Biochemist: What surface does this 71-residue minibinder cover on its target, an antibiotic biosynthesis monooxygenase from Actinomycetes?

The target is: MLVVTRHRVPPAEAAAFVAGAQAAIDALAARPGWVDGALGRNVDDPDLWVLSTRWADVGSYRRALSAFDVKVSAVPLLSTALDEPSAYEVVLGAGGDGTSSHAPDAGSAGPGADR

The starting binder is: SREEAAAEALARALEASGRSLSSSYDLLIAFLNPDGDLSPEREEYARRVIREARTPREALRRLVRYAEENA

Structure prediction before any mutation:
Amino acid sequence: MLVVTRHRVPPAEAAAFVAGAQAAIDALAARPGWVDGALGRNVDDPDLWVLSTRWADVGSYRRALSAFDVKVSAVPLLSTALDEPSAYEVVLGAGGDGTSSHAPDAGSAGPGADR
Amino acid sequence: SREEAAAEALARALEASGRSLSSSYDLLIAFLNPDGDLSPEREEYARRVIREARTPREALRRLVRYAEENA
Repeated sequence: MLVVTRHRVPPAEAAAFVAGAQAAIDALAARPGWVDGALGRNVDDPDLWVLSTRWADVGSYRRALSAFDVKVSAVPLLSTALDEPSAYEVVLGAGGDGTSSHAPDAGSAGPGADR
Repeated sequence: SREEAAAEALARALEASGRSLSSSYDLLIAFLNPDGDLSPEREEYARRVIREARTPREALRRLVRYAEENA
């Protein structure tokens, strides 16, 4: 399960956004089924940010959103994302088999997955 | 209630951002299903609320009320 939100953040608000994203990640990372996540800033457009999180399945993601701590610390931040779909099923990646996807952190260590 | 307070915070954030209710489906249903699994009846209700509500506040009030009445 892959969740991606993009955020348009004015430079004056960047520090607050990063602090809010840290709090959001901390709350989400404490939930069962969390895999990993990252906050990134676009290299060519410094006002454009991306939050990427991975989950064991859609159920674990939705249960995490139902937790009160997540509702307070993460959900308002996620609601500021650009108006686009955010939740994706992983079709290619490090889902327990070898992959050739362009997600290099998922299987970039060598040709196919090693155990 | 603390669920109502969290719903109000989300409604304010959606009003400020202008993000659509349909793009926010997973955030909205978080107030309808504390266990993360949506029954067919609750899923149908959530889709109806998203279709009918004129504001994020109206949508979240309906979802929280439904969850409380059908707990």

Structural biologist: It covers a helical stretch and the following loop. Binder Leu27 sits among target Leu65, Val75, Leu78 and Ser79, while binder Arg19 hydrogen-bonds to the target loop's backbone. All structures and binding effects here are computed estimates, untested by experiment. Each variant is built on, and compared with, the best design so far, the template.

Biochemist: Could you help me understand how R19H affects recognition of the target?

Structural biologist: Predicted recognition suffers. In the binder's loop, histidine bonds to the backbone of target Ser79 and Ala81 instead of Leu82 and Glu84, and binder Ser17 loses its bond to Ser79. Arginine's reach probably matters.

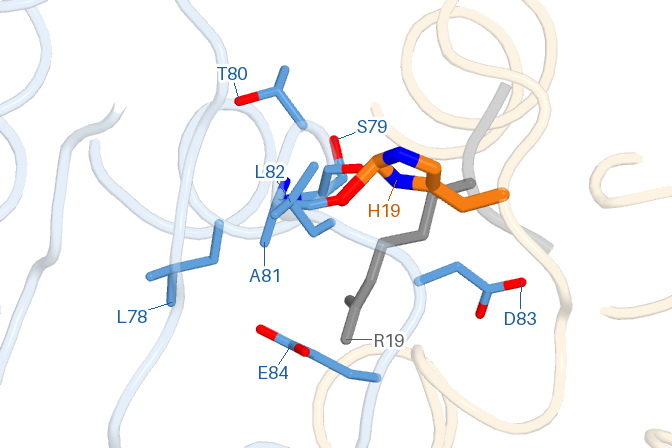
R19H beside target Ser79, Ala81, Leu82 and Glu84, with the old side chain gray, the new one orange and target residues blue. These views use one predicted model apiece and draw its polar contacts as dashes; the text follows the consensus of the predictions, so the two can differ.

Biochemist: Do L14D, F31I and D35F make the association less stable?

Structural biologist: Yes, far less in the prediction, which finds no reliable pose. Binder Leu14 normally rests against target Ser79, and Phe31 against target Lys71, while Asp35 only grazes target Arg63. Charging or reshaping those packing residues could be responsible.

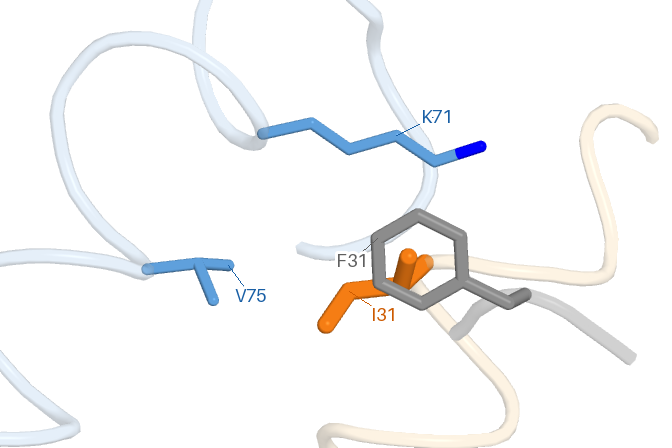
F31I with target Lys71 and Val75.

Biochemist: True or false: A13R, R19W and D26R would cost some binding.

Structural biologist: True, predicted binding falls sharply, and the binder's placement becomes uncertain. Arg19's hydrogen-bonding group is gone, and binder Asp26, which pairs with target Arg62, becomes a potentially repulsive arginine. The mutations' effects can't be separated.

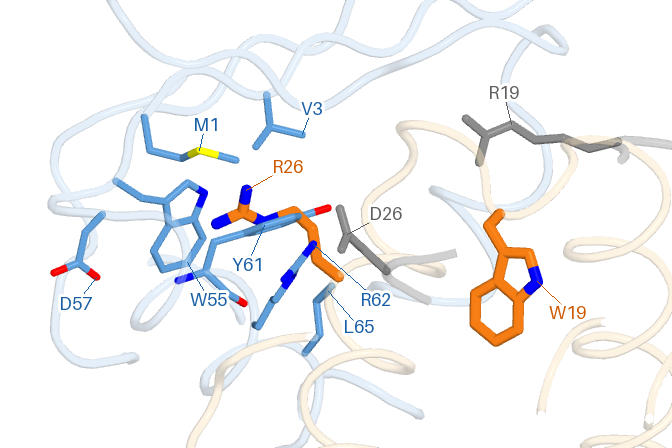
R19W and D26R laid onto the template's pose, with target Tyr61, Arg62 and Leu65.

Biochemist: Can S23T with N33T be regarded as beneficial?

Structural biologist: Yes, modeled engagement improves, and this becomes the template. In helix 2, Thr23 keeps serine's hydrogen bond to target Asp83 and adds packing against Glu84, plausibly through its extra methyl. Loop residue Thr33 retains the backbone bond to target Ser66. Either mutation could contribute.

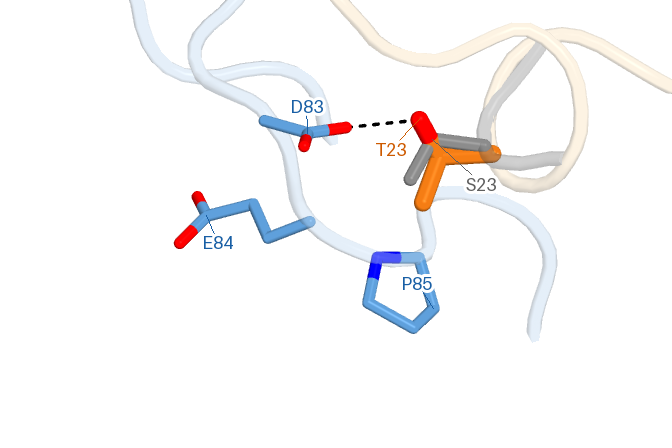
S23T with target Asp83, Glu84 and Pro85.

Biochemist: Before I order A7V, I29V and P34G together, do they hurt binding?

Structural biologist: Yes, predicted binding suffers greatly. Shortening binder Ile29 removes its packing against target Arg62, and neither Val7 nor Gly34 makes a lasting contact. Replacing proline with glycine may also loosen the binder's loop.

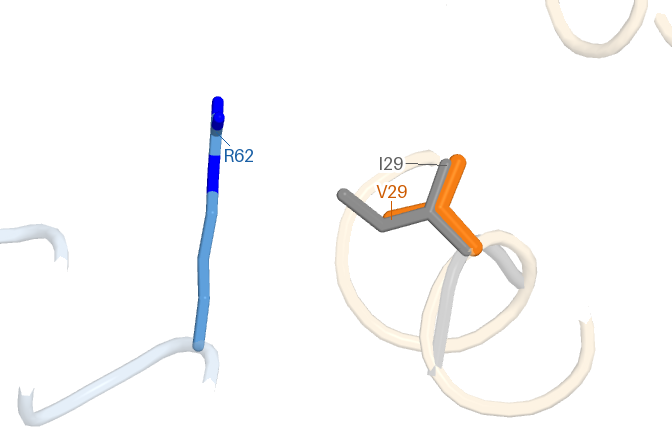
I29V with target Arg62.

Biochemist: How do L10W, S17L and D26Y affect recognition?

Structural biologist: It is predicted to suffer badly, with no dependable docking. Leucine lacks the hydroxyl Ser17 offers target Ser79's backbone, tyrosine cannot form a salt bridge with target Arg62, and tryptophan may crowd target Val75.

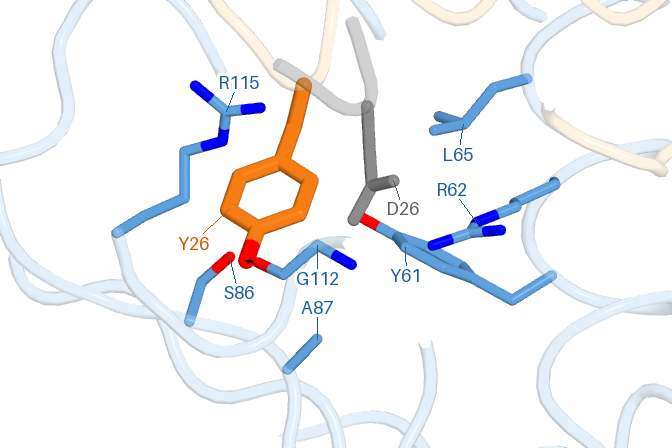
D26Y with target Tyr61, Arg62 and Leu65.

Biochemist: Do A13G, L27P and F31L destabilize the association?

Structural biologist: Yes, severely in the model, and no convincing arrangement emerges. All three alter helical residues that touch the target. Glycine and especially proline tend to weaken helices, so the binder's fold may suffer too.

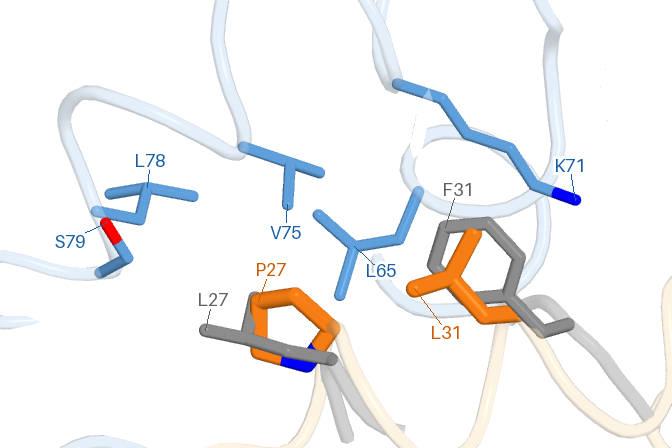
L27P and F31L with target Leu65, Lys71 and Val75.

Biochemist: True or false: A13S would cost some binding.

Structural biologist: False; it gains predicted binding and joins the template. Ala13 in helix 1 simply rests against target Pro76. Serine hydrogen-bonds to that residue's backbone and to target Ser79, apparently satisfying polar partners with little added bulk.

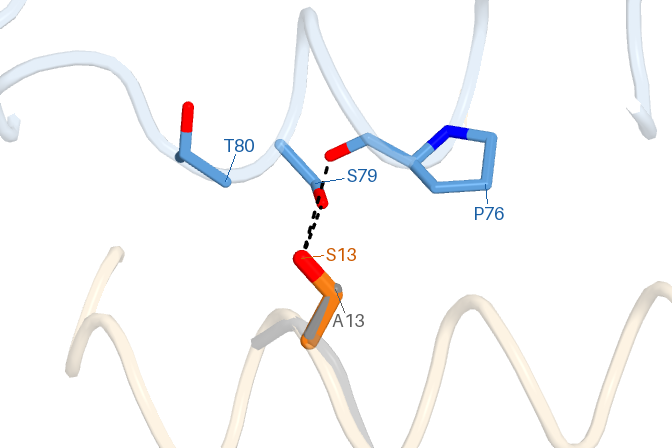
A13S with target Pro76, Ser79 and Thr80.

Biochemist: Are A6G, L14F and L27I beneficial for engagement?

Structural biologist: No, they are predicted to be very detrimental, leaving the pose unresolved. Glycine may weaken helix 1, phenylalanine may crowd target Ser79, and isoleucine's branching may fit poorly in Leu27's pocket.

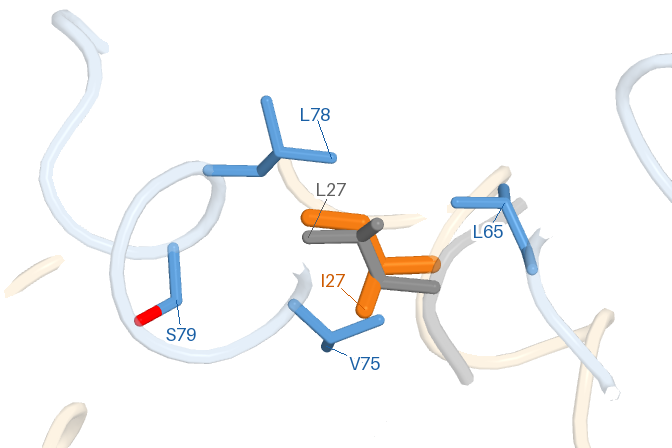
L27I with target Leu65, Val75, Leu78 and Ser79.

Biochemist: Before L27D goes on the order sheet, does it hurt binding?

Structural biologist: Yes, expected binding drops steeply, with no trustworthy pose. Leucine fills a largely hydrophobic pocket on the target, where burying a short, charged aspartate is probably costly.

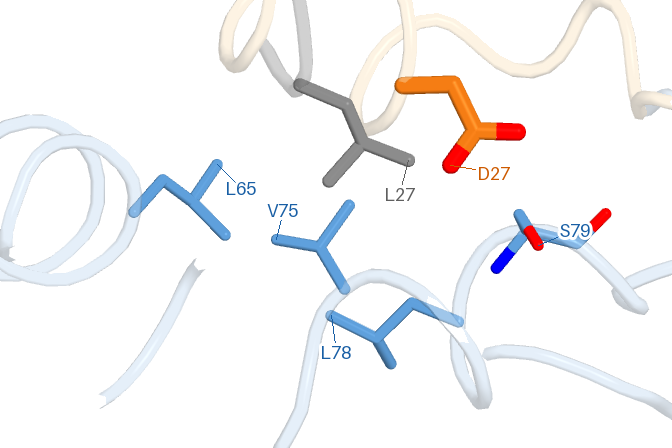
L27D with target Leu65, Val75, Leu78 and Ser79.

Biochemist: I wonder what E3W, R19M and R47H do to recognition.

Structural biologist: Modeled recognition suffers greatly. Trp3 loses the salt bridge to target Lys71. Met19 still lies against target Ser79 and Ala81, but lacks arginine's hydrogen bonds to the loop. Binder position 47 has no persistent contact either way.

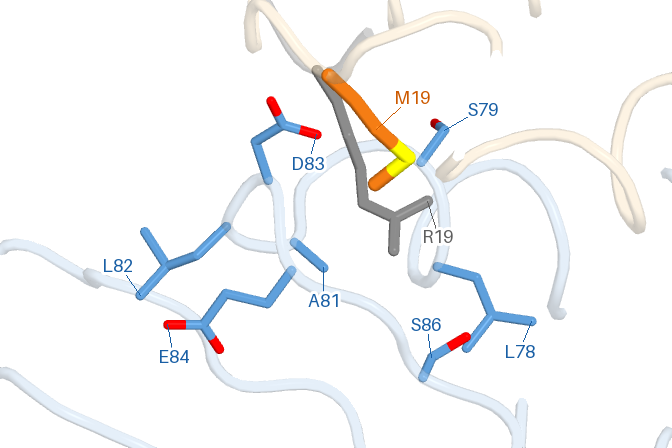
R19M with target Ser79, Ala81, Leu82 and Glu84.

Biochemist: Does R51F make the association less stable?

Structural biologist: Yes, computed stability falls. Neither side chain at this helix 3 position consistently touches the target, so the contacts don't explain it.

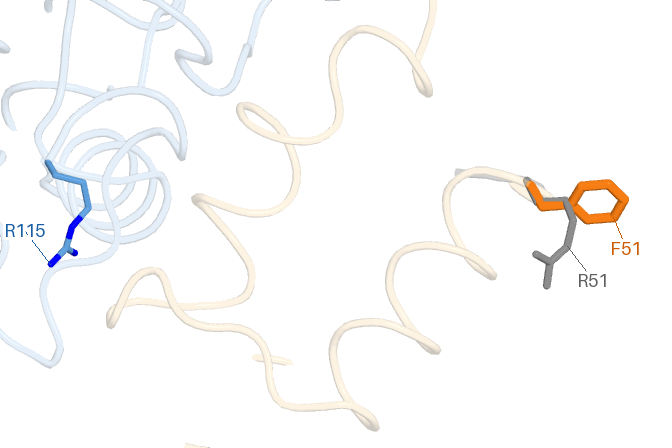
R51F with target Arg115.

Biochemist: True or false: Y25E would cost some binding.

Structural biologist: True, some predicted binding is lost. Binder Tyr25 only brushes target Arg62, but with glutamate there, binder Asp26 loses its salt bridge to Arg62 and Ile29 its packing, although Asp26 gains other contacts. An aromatic ring may help organize this patch.

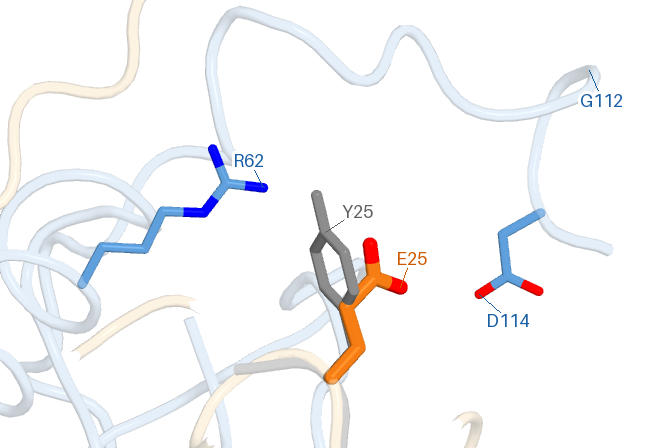
Y25E with target Arg62, Gly112 and Asp114.

Biochemist: Can Y25W, F31W and R42E be regarded as beneficial?

Structural biologist: Yes, the predicted gain is large, and all three enter the template. Like their predecessors, Trp25 grazes target Arg62, Trp31 lies against target Lys71, and Glu42 makes no lasting contact. Elsewhere, binder Arg19 gains a hydrogen bond to target Ala81, Asp26 trades its salt bridge for a bond to target Tyr61, and Ala30's backbone switches from target Lys71 to Ser66. The interface may settle differently, but no single mutation can take the credit.

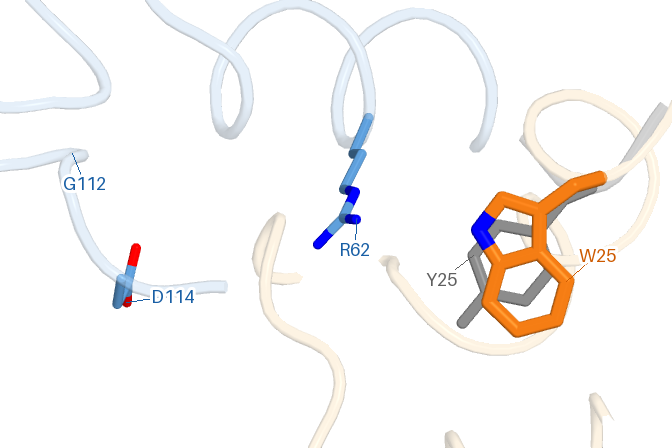
Y25W with target Arg62, Gly112 and Asp114.

Biochemist: Before I order A30Q, does it hurt binding?

Structural biologist: Yes, heavily, according to the prediction. Glutamine in helix 2 keeps alanine's contacts with target Leu65 and Ser66 and also reaches Lys71. That doesn't explain the loss, though a larger polar group may be awkward there.

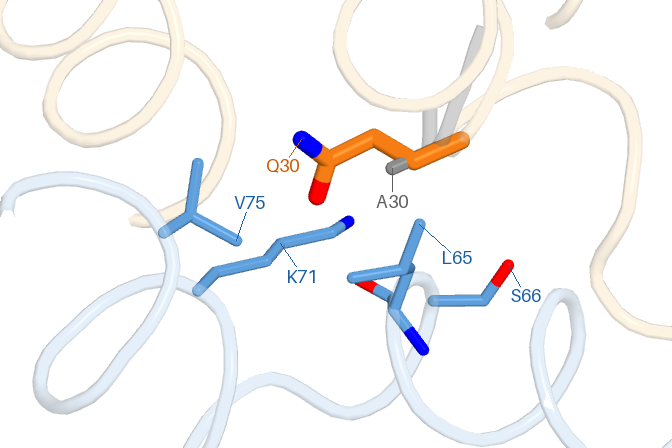
A30Q with target Leu65, Ser66 and Lys71.

Biochemist: Help me understand the effect of R19V on recognition.

Structural biologist: Predicted recognition suffers greatly. Valine touches only target Asp83, losing the bonds to the backbone of Ala81, Leu82 and Glu84. This again suggests that the site needs both length and hydrogen-bond donors.

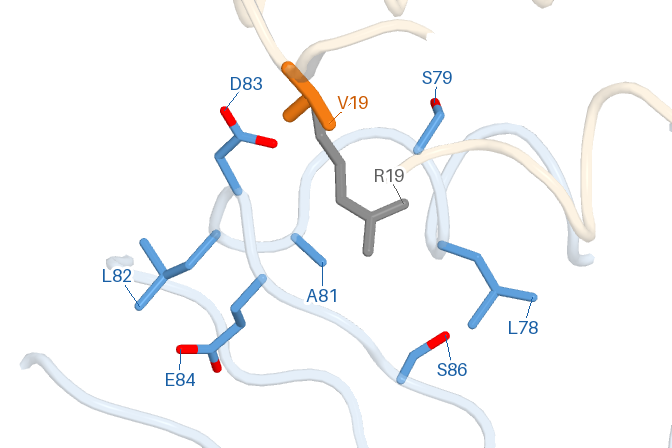
R19V with target Ala81, Leu82, Asp83 and Glu84.

Biochemist: Does T33Y destabilize the association?

Structural biologist: Yes, the modeled association is much weaker. Tyrosine keeps the backbone bond to target Ser66, but loses threonine's side-chain bond to it and the packing against target Arg62. Binder Ser13 and Arg19 also lose some bonds, so the bulky ring may shift the binder.

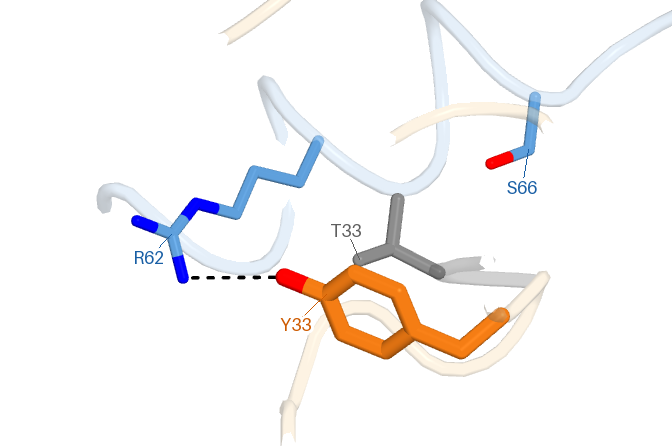
T33Y with target Arg62 and Ser66.

Biochemist: True or false: R2V would cost some binding.

Structural biologist: True, the predicted loss is large. Both residues touch target Phe68 from the start of helix 1, so the local contact doesn't explain it. Farther away, binder Ser13 loses its bond to target Pro76 and binder Thr33 leaves target Arg62, suggesting altered seating.

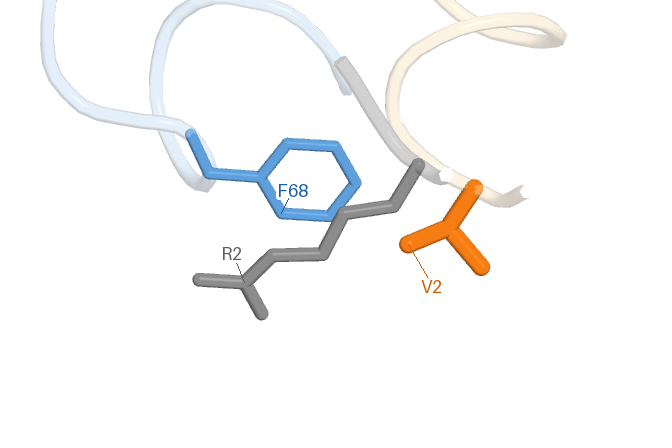
R2V with target Phe68.

Biochemist: Are E3K, S13E and L27F beneficial for engagement?

Structural biologist: No, they are predicted to be highly detrimental, with no credible placement. Lys3 reverses the charge facing target Lys71, Glu13 removes the small hydroxyl beside target Pro76, and Phe27 may overfill the pocket. Any could contribute.

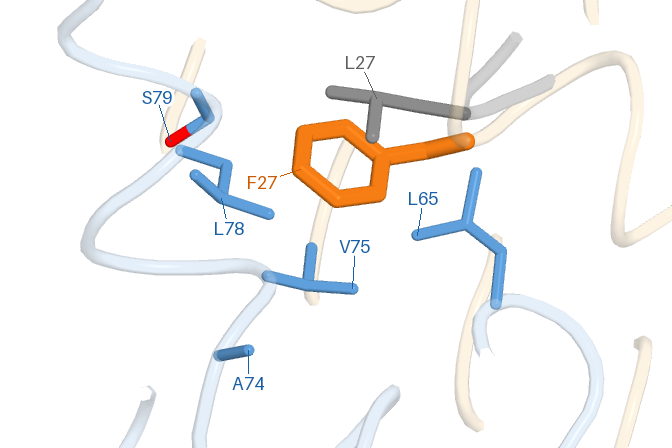
L27F with target Leu65, Val75 and Leu78.

Biochemist: Which design comes out best overall?

Structural biologist: The one carrying A13S, S23T, Y25W, F31W, N33T and R42E. It has a confidently modeled interface and is predicted to bind far better than the starting binder.

Its sequence is: SREEAAAEALARSLEASGRSLSTSWDLLIAWLTPDGDLSPEEEEYARRVIREARTPREALRRLVRYAEENA

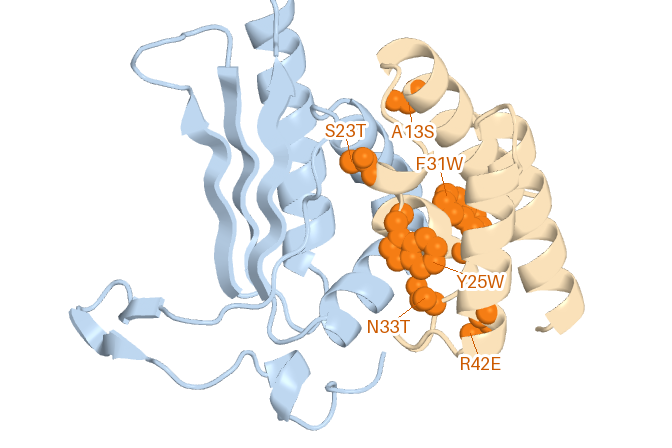
The final complex, with the target pale blue, the binder pale orange and side chains that differ from the start as orange spheres.

Biochemist: So what does this target want from a binder?

Structural biologist: The predictions favor leucine at binder position 27 for the hydrophobic pocket, and arginine at 19 for the target loop's backbone. They favor small hydroxyl side chains around these, with Ser13, Thr23 and Thr33 bonding to target Ser79, Asp83 and Ser66, respectively. Tryptophans at 25 and 31 with Glu42 are supported only as a set. Binder Arg2, Ala30 and, for unclear reasons, Arg51 are worth keeping, while the case for acidic residues at 3 and 26 rests on combined mutations. The predictions argue against negative charge at 25 or 27, shorter side chains at 19, and extra bulk at 30 or 33.